A phenylalanine on a beta strand, with acidic side chains nearby, marks this site on a lipoyl-binding domain-containing protein from Bacillota. The binder is a helical minibinder of 81 residues. Nothing here is measured; every structure and outcome is a prediction.

The target sequence is: MNIMLKNIEMPKLSPKSDDYFFGTWKKQPGDQIKKGDPLFEVETEKVISEVPSDFAGVLKEQKVSEGDPISVGDVVATIEVDE

The starting binder is: NNYESNLSPEEKAEIVRRVRTLIEKKKPEKTIVALFKMLAKRNEMSKLDIFEIAGALAPAIRKNGYSDSLLDALAAVWKDQ

Predicted structure:
Amino acid sequence: MNIMLKNIEMPKLSPKSDDYFFGTWKKQPGDQIKKGDPLFEVETEKVISEVPSDFAGVLKEQKVSEGDPISVGDVVATIEVDE
Amino acid sequence: NNYESNLSPEEKAEIVRRVRTLIEKKKPEKTIVALFKMLAKRNEMSKLDIFEIAGALAPAIRKNGYSDSLLDALAAVWKDQ
């Protein structure tokens, strides 16, 4: 089995805005992640949105913290995935 | 309204905690102000709420090496409402 590090990018959540504030991590470094597990929350003036993981694996690094401004495409984490 | 709170005591405390976390992590002043502006808008904070929360943050601001310019910027957020 090959182990790969994948960058997790802030996804497009709405056609109306690309800019968010980072809210809360739902996983910590070292946690096992299944596809669809909540990974983090992001915020706007109107809404809090939960972002699920597209990958199964182990969370390796959180690159942003609560309250940071983030935009679609920003790398927020790295995850160790098995192919 | 500017002279009455739109927040419960619990809501005020949570907003203070969130902004204080950035202050304690030594985040850039611009980042701290941006978060506070977002929270003020989302929670429809009154001028009273903004002044009370900014005042509650003053000890943390001073303890963590920021100037009073940050306190002034937080207090001025009511103008954006």
């Amino acid at each position: 089995m090959n182990i790969m590090l994948k960058n997790i990018e802030m996804p497009k959540l709405s056609p109306k805005s690309d800019d968010y504030f980072f809210g809360t991590w739902k996983k910590q470094p070292g946690d096992q992640i299944k596809k669809g597990d909540p990974l983090f929350e992001v915020e706007t003036e109107k809404v809090i949105s939960e972002v699920p993981s597209d990958f199964a694996g182990v969370l390796k690094e959180q690159k942003v913290s609560e309250g940071d401004p983030i935009s679609v495409g920003d790398v927020v984490a790295t995850i160790e995935v098995d192919e | 309204n500017n002279y009455e709170s739109n927040l419960s005591p619990e809501e005020k405390a949570e907003i203070v905690r969130r902004v204080r976390t950035l202050i304690e992590k030594k985040k850039p002043e611009k980042t701290i102000v941006a978060l506070f502006k977002m929270l003020a808008k989302r929670n429809e904070m009154s001028k009273l709420d903004i002044f009370e929360i900014a005042g509650a943050l003053a000890p943390a601001i001073r303890k963590n090496g920021y100037s009073d310019s940050l306190l002034d910027a937080l207090a001025a957020v009511w103008k954006d409402q």

Each round mutates the template, meaning the best binder so far.

Binder Ala34 rests on target Phe21, and binder Lys41 on target Glu45. Does changing Ala34 to Val and Lys41 to His, both in helix 2, weaken or strengthen binding? It is predicted to weaken it, so the template stays. No reliable pose emerges. Branched valine may crowd the ring, but either mutation could be responsible.

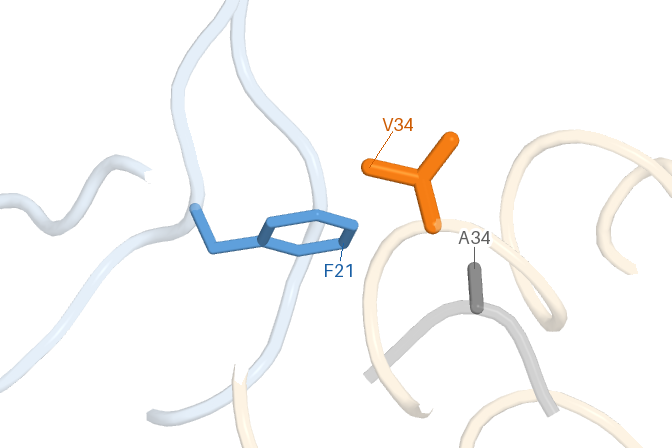
Ala34 to Val beside target Phe21, with the old side chain gray, the new one orange and the target blue. These views use one predicted model apiece and draw its polar contacts as dashes; only those that persist from model to model count as bonds in the text.

Is Thr31 to Asn, at a helix 2 position that only grazes target Pro69, likely to hurt the interaction? No, it should help greatly, and this becomes the template. Asn31 settles against Pro69, perhaps because its side chain reaches a little farther.

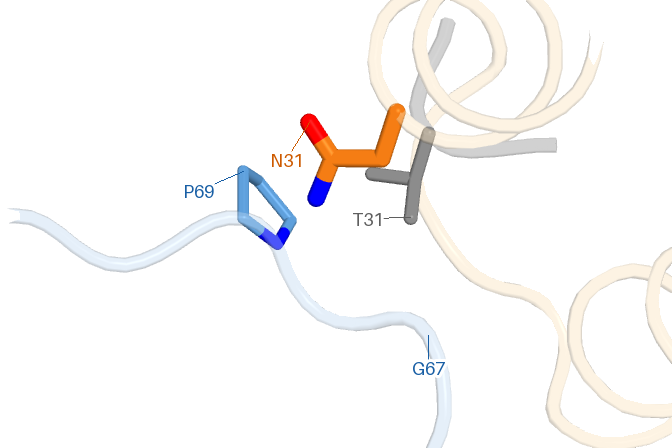
Thr31 to Asn with target Gly67 and Pro69.

How does Glu44 to Lys, in a binder loop with no lasting target contact, affect the bound state? The modelled state is about unaltered, and the mutation is not kept. Lysine finds no partner either, which probably explains why reversing the charge matters so little.

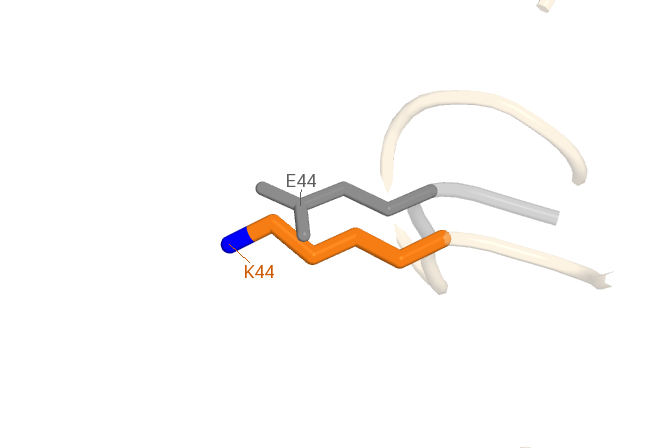
Glu44 to Lys, with no target residue near enough to draw.

Lys25 brushes target Ser65, while Asn31 and Ala34 lie against target Pro69 and Phe21. Does a variant with Lys25 to Ile, Asn31 to Phe and Ala34 to Gly match, exceed or fall short of the template? Its predicted binding falls far short, with no dependable pose. Phenylalanine may be too bulky, and glycine may loosen helix 2.

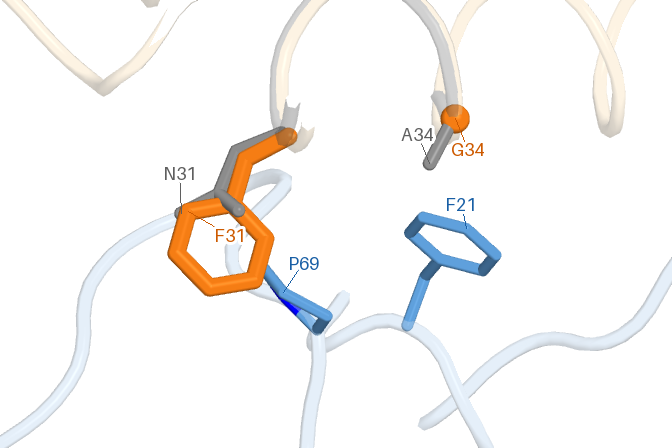
Asn31 to Phe and Ala34 to Gly, laid onto the earlier pose, with target Phe21 and Pro69.

Lys27, in a binder loop, hydrogen-bonds to target Ser65 and forms a salt bridge with target Asp68. Does Lys27 to His, with Asn31 to Met beside target Pro69, leave binding intact? No, predicted binding is badly impaired and the placement uncertain. Shorter, mostly neutral histidine would plausibly lose the salt bridge, though methionine may share the blame.

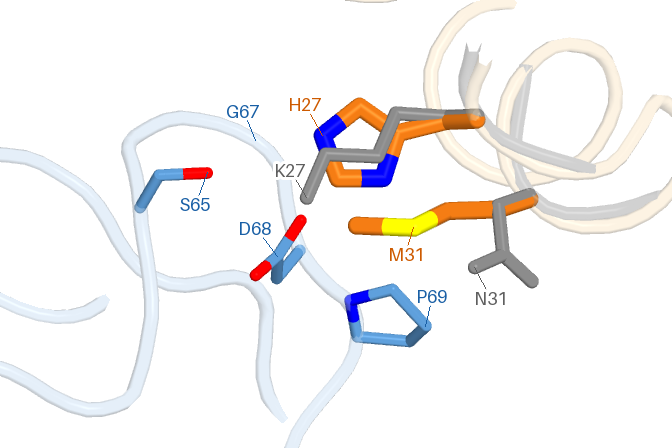
Asn31 to Met and Lys27 to His on the earlier pose, with target Ser65, Asp68 and Pro69.

Leu22 touches target Gly67, Leu35 touches target Phe21 and Gly67, and Ala58 in helix 3 has no steady contact. Would you expect Leu22 to Val, Leu35 to Ala and Ala58 to Gly to help engagement? No, modelled engagement is about the same, and the template stands.

The pose shifts, however. Val22 and Ala35 meet target Pro69, and Ala35 and binder Arg18 touch Phe21. Target Asp68 gains a salt bridge from Lys25 and packing from Lys27. Meanwhile, binder Arg17 and Arg18 lose their bridges to target Glu66, and Lys27 its bond to Ser65. Gains and losses seem to cancel.

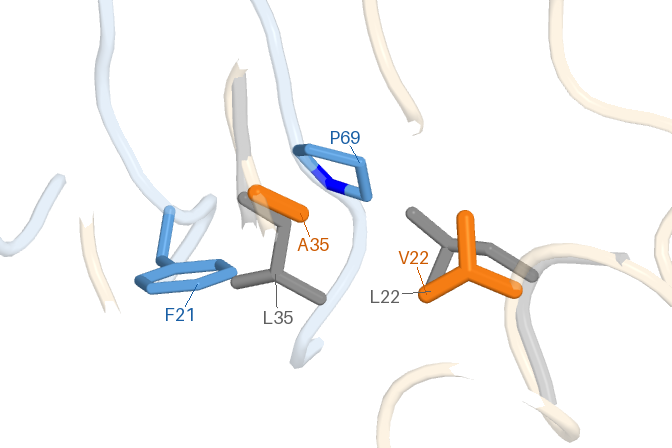
Leu35 to Ala and Leu22 to Val with target Phe21 and Pro69, the old binder laid onto the new pose.

Does Ala75 to Lys, off the interface in helix 4, weaken or strengthen binding? Neither; predicted binding holds steady, and the template is unchanged. Lys75 makes no lasting contact. Lys27 loses its hydrogen bond to target Ser65, suggesting that this bond is dispensable.

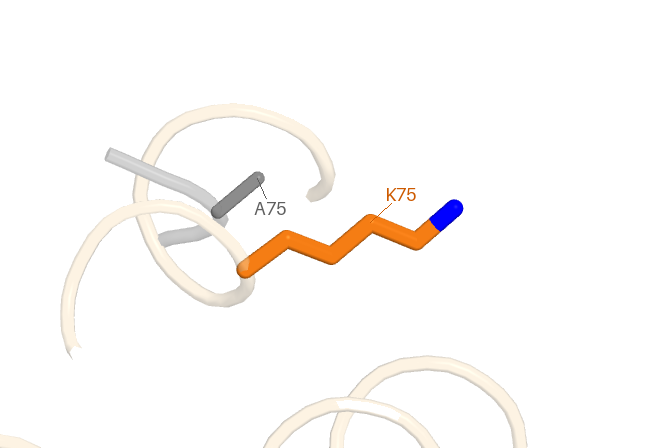
Ala75 to Lys, with no target residue within drawing range.

In helix 1, Arg17 pairs with target Glu66, Arg18 pairs with target Glu43 and Glu66, and Leu22 meets target Gly67. Are Arg17 to Pro, Arg18 to Met and Leu22 to Phe likely to hurt? Yes, they are predicted to hurt severely, leaving no trustworthy pose. Lost charge pairing and a proline disrupting the helix are both plausible causes.

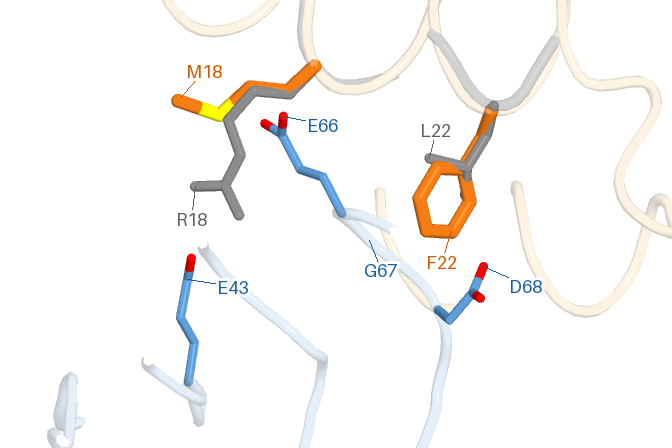
Arg18 to Met and Leu22 to Phe on the earlier pose, with target Glu43, Glu66 and Gly67.

What does Asn31 to Tyr alone, at the contact with target Pro69, do to the bound state? The computed state is strongly destabilised, with no clear pose. This isolated mutation suggests that a large side chain fits poorly here, consistent with the phenylalanine and methionine rounds.

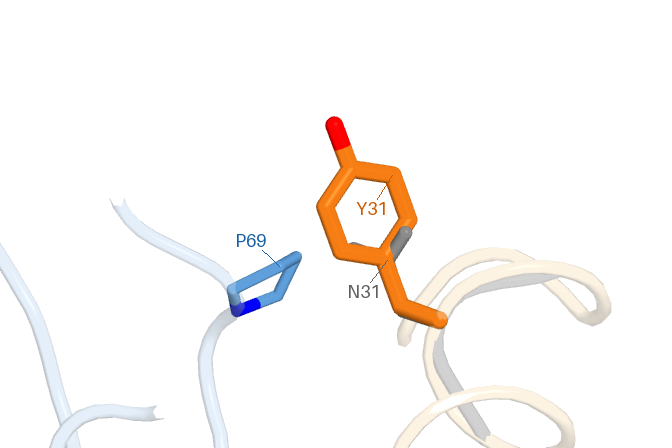
Asn31 to Tyr on the earlier pose, beside target Pro69.

Arg17 pairs with target Glu66, and Lys27 with target Asp68 and Ser65. With Arg17 to Tyr and Lys27 to Asn, does binding match, exceed or fall short of the template's? It falls far short in the prediction, and the pose is unresolved. Removing positive charges that face acidic residues is the likely cost.

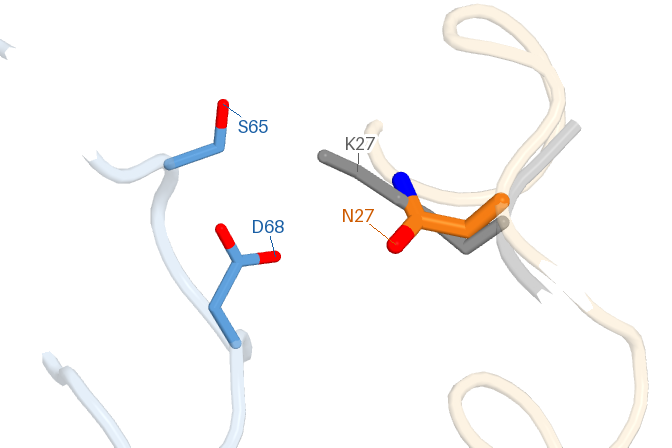
Lys27 to Asn with target Ser65 and Asp68.

Asn31 meets target Pro69, Leu35 meets target Phe21 and Gly67, and Pro59 in helix 3 has no regular partner. Do Asn31 to Ser, Leu35 to Tyr and Pro59 to Ala leave binding intact? No, computed binding suffers greatly. Tyr35 keeps the leucine's partners and Ala59 stays uninvolved, but Ser31 loses Pro69. Serine may be too short, though its effect is not isolated.

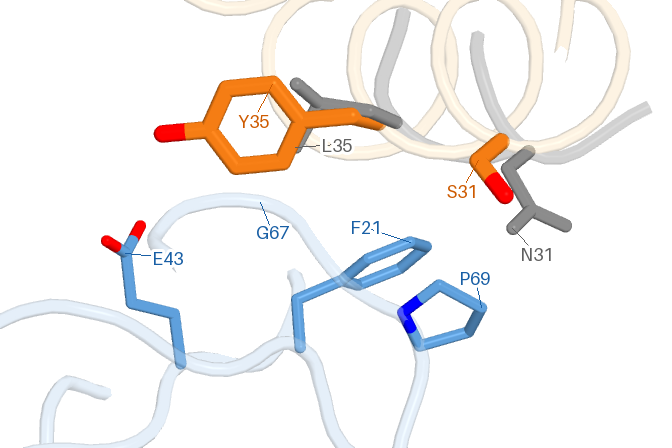
Leu35 to Tyr and Asn31 to Ser with target Phe21, Gly67 and Pro69.

Met38 in helix 2 spans target Phe21, Glu43, Thr44 and Glu45. Would you expect Met38 to Trp, with Leu35 to Ile at the Phe21 and Gly67 contact, to help engagement? No, the pair should hinder it greatly, and no convincing pose appears. A rigid indole may not fit where flexible methionine does, and isoleucine's branching could also interfere.

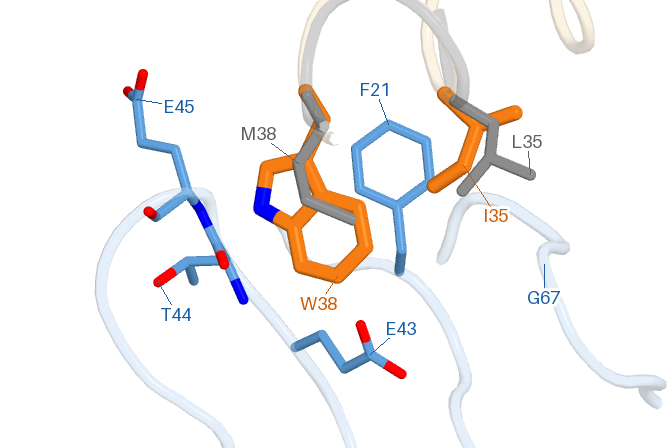
Met38 to Trp and Leu35 to Ile on the earlier pose, with target Phe21, Glu43, Thr44 and Glu45.

Arg42 in helix 2 forms a salt bridge with target Glu43, hydrogen-bonds to the target's Thr44 backbone and lies against its Glu45 and Ile48. Does Arg42 to Val weaken or strengthen binding? It sharply weakens predicted binding, leaving the pose in doubt. Valine presumably lacks the reach, charge and hydrogen-bond donors that this spot calls for.

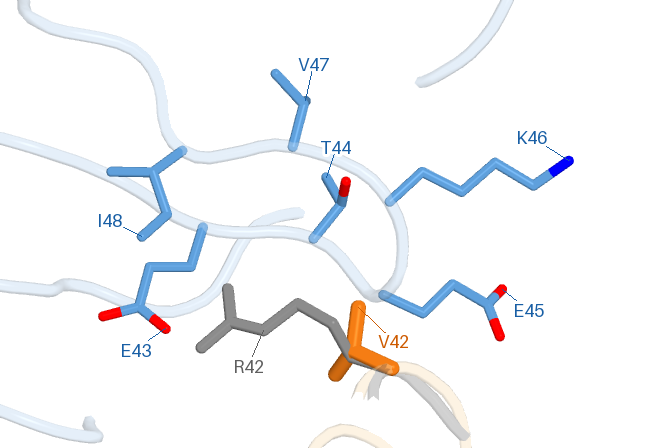
Arg42 to Val on the earlier pose, with target Glu43 through Ile48.

Both Leu22 and Leu35 touch target Gly67, and Leu35 also meets target Phe21. Are Leu22 to Ser and Leu35 to Phe likely to hurt? No, they should help, and both enter the template. Ser22 hydrogen-bonds to the backbone of target Glu66, while Phe35 keeps the leucine's partners. Arg18 now also leans on Glu66, and Lys25 on target Ser65. The new bond, aromatic packing or both may explain the gain.

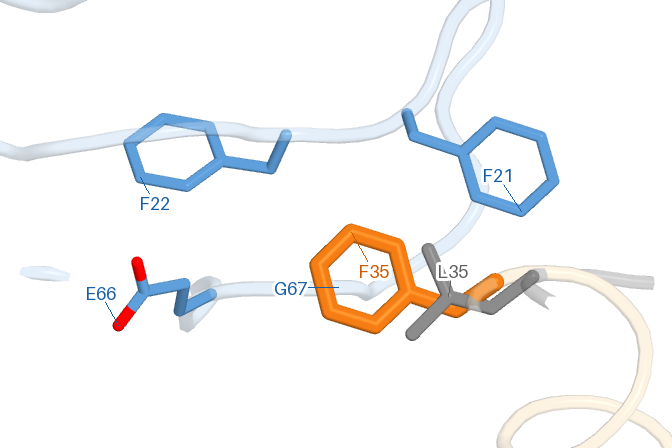
Leu35 to Phe with target Phe21, Phe22, Glu66 and Gly67.

Arg18 bridges target Glu43 and Glu66, and Phe35 covers target Phe21 and Gly67. How do Arg18 to Tyr and Phe35 to Ala affect the bound state? It is heavily destabilised in the model, with no settled pose. Alanine at 35 is tolerated in an earlier combination, so suspicion leans toward the lost arginine.

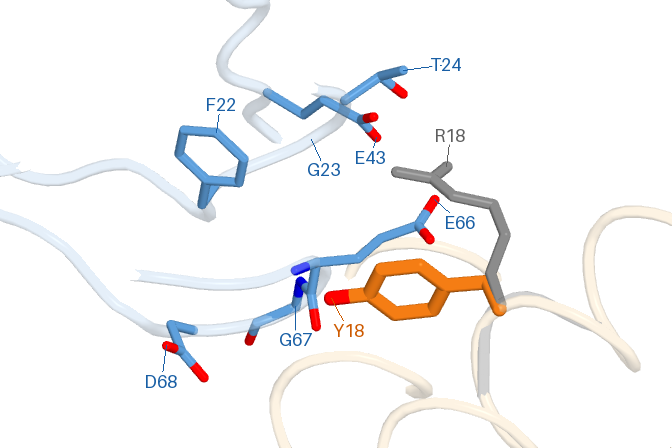
Arg18 to Tyr on the earlier pose, with target residues including Glu43 and Glu66.

In helix 1, Val16 and Thr21 lack steady contacts, while Lys25 rests on target Ser65. With Val16 to Thr, Thr21 to Ser and Lys25 to Arg, does binding match, exceed or fall short of the template's? It is predicted to exceed it, and all three are carried forward. Thr16 stays off the target, Ser21 skims target Glu66, and Arg25 keeps Ser65. These small changes do not clearly explain the gain.

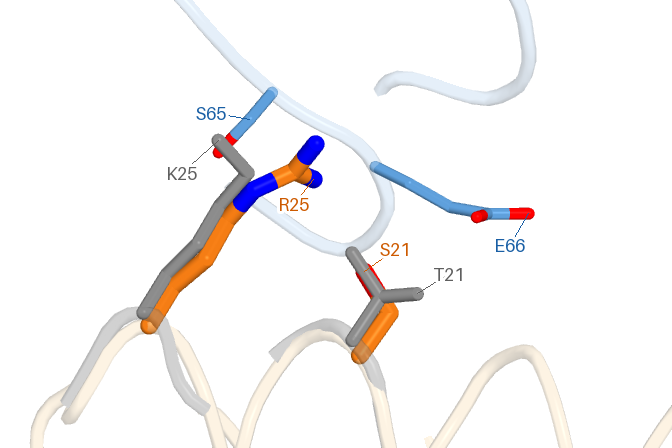
Lys25 to Arg and Thr21 to Ser with target Ser65 and Glu66.

Phe35 lies on target Phe21 and Gly67, and Arg42 holds target Glu43 and its neighbours. Do Phe35 to Tyr and Arg42 to Gln leave binding intact? No, predicted binding drops steeply. Tyr35 adds contact with target Glu66, and Gln42 keeps the arginine's partners but trades the salt bridge for a hydrogen bond. Binder Glu14 also comes close to Glu66. Poorer charge matching may matter even when packing survives.

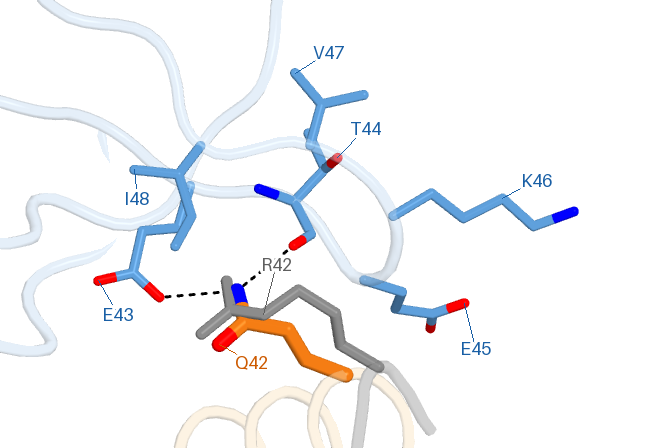
Arg42 to Gln with target Glu43 through Ile48.

Arg18 pairs with target Glu43 and Glu66, while Phe35 and Met38 share target Phe21. Would you expect Arg18 to Asn, Phe35 to Tyr and Met38 to Leu to help engagement? No, they should hinder it severely, and the binder cannot be placed reliably. Lost charge and altered packing around the ring could each contribute.

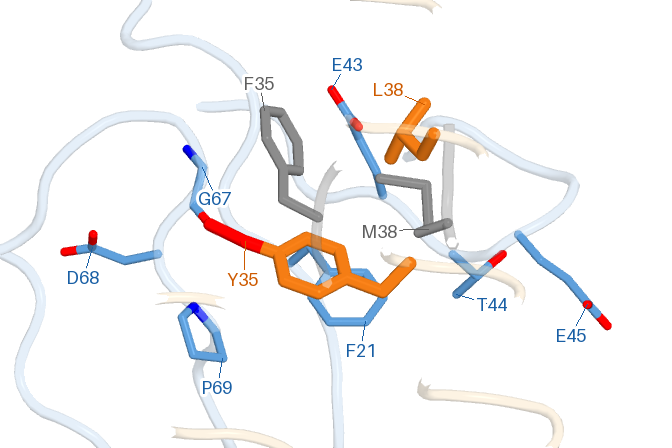
Met38 to Leu and Phe35 to Tyr with target residues including Phe21, Glu43 and Gly67.

Arg18 reaches target Glu43 and Glu66, Lys27 reaches target Ser65 and Asp68, and Ala34 abuts target Phe21. Do Arg18 to Phe, Lys27 to Asn and Ala34 to Trp weaken or strengthen binding? They greatly weaken computed binding, and no credible pose results. The variant probably forfeits salt bridges while crowding Phe21.

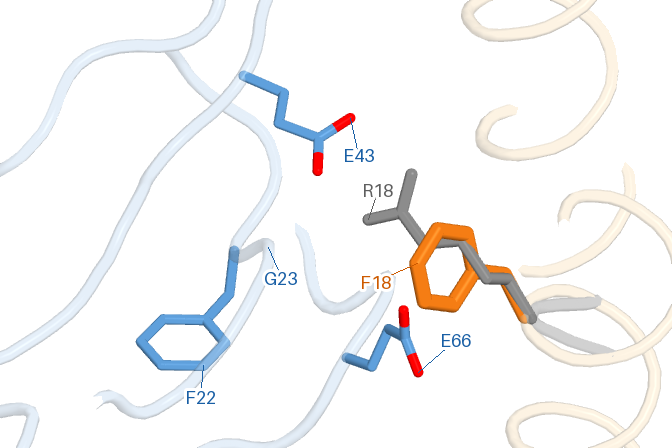
Arg18 to Phe on the earlier pose, with target Phe22, Gly23, Glu43 and Glu66.

The best design carries Val16 to Thr, Thr21 to Ser, Leu22 to Ser, Lys25 to Arg, Thr31 to Asn and Leu35 to Phe. It is predicted to bind far better than the starting binder, and its interface is modelled with confidence.

Its sequence is: NNYESNLSPEEKAEITRRVRSSIERKKPEKNIVAFFKMLAKRNEMSKLDIFEIAGALAPAIRKNGYSDSLLDALAAVWKDQ

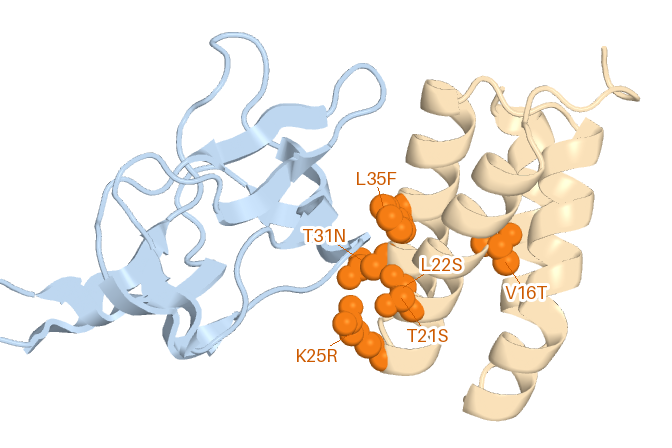
The final complex, with the target pale blue, the binder pale orange and side chains that differ from the start as orange spheres.

The predictions favor a binder that surrounds target Phe21 with nonpolar side chains and meets the nearby acids with positive charge. Small Ala34, aromatic Phe35 and flexible Met38 cover the ring. Arg17, Arg18, Lys27 and Arg42 together engage target Glu66, Glu43 and Asp68, while mid-sized Asn31 fits against target Pro69. The evidence is cleanest for Asn31 and Arg42, whose positions are mutated alone; Ser22, Arg25 and Phe35 earn their places only in combinations.

The predictions argue against bulk at binder position 31 and against removing the charges that form salt bridges. With less certainty, they also discourage replacing Ala34 or Met38, or putting tyrosine at 35. Positive charge added away from the interface brings no predicted gain, so it appears useful only where it can reach a partner.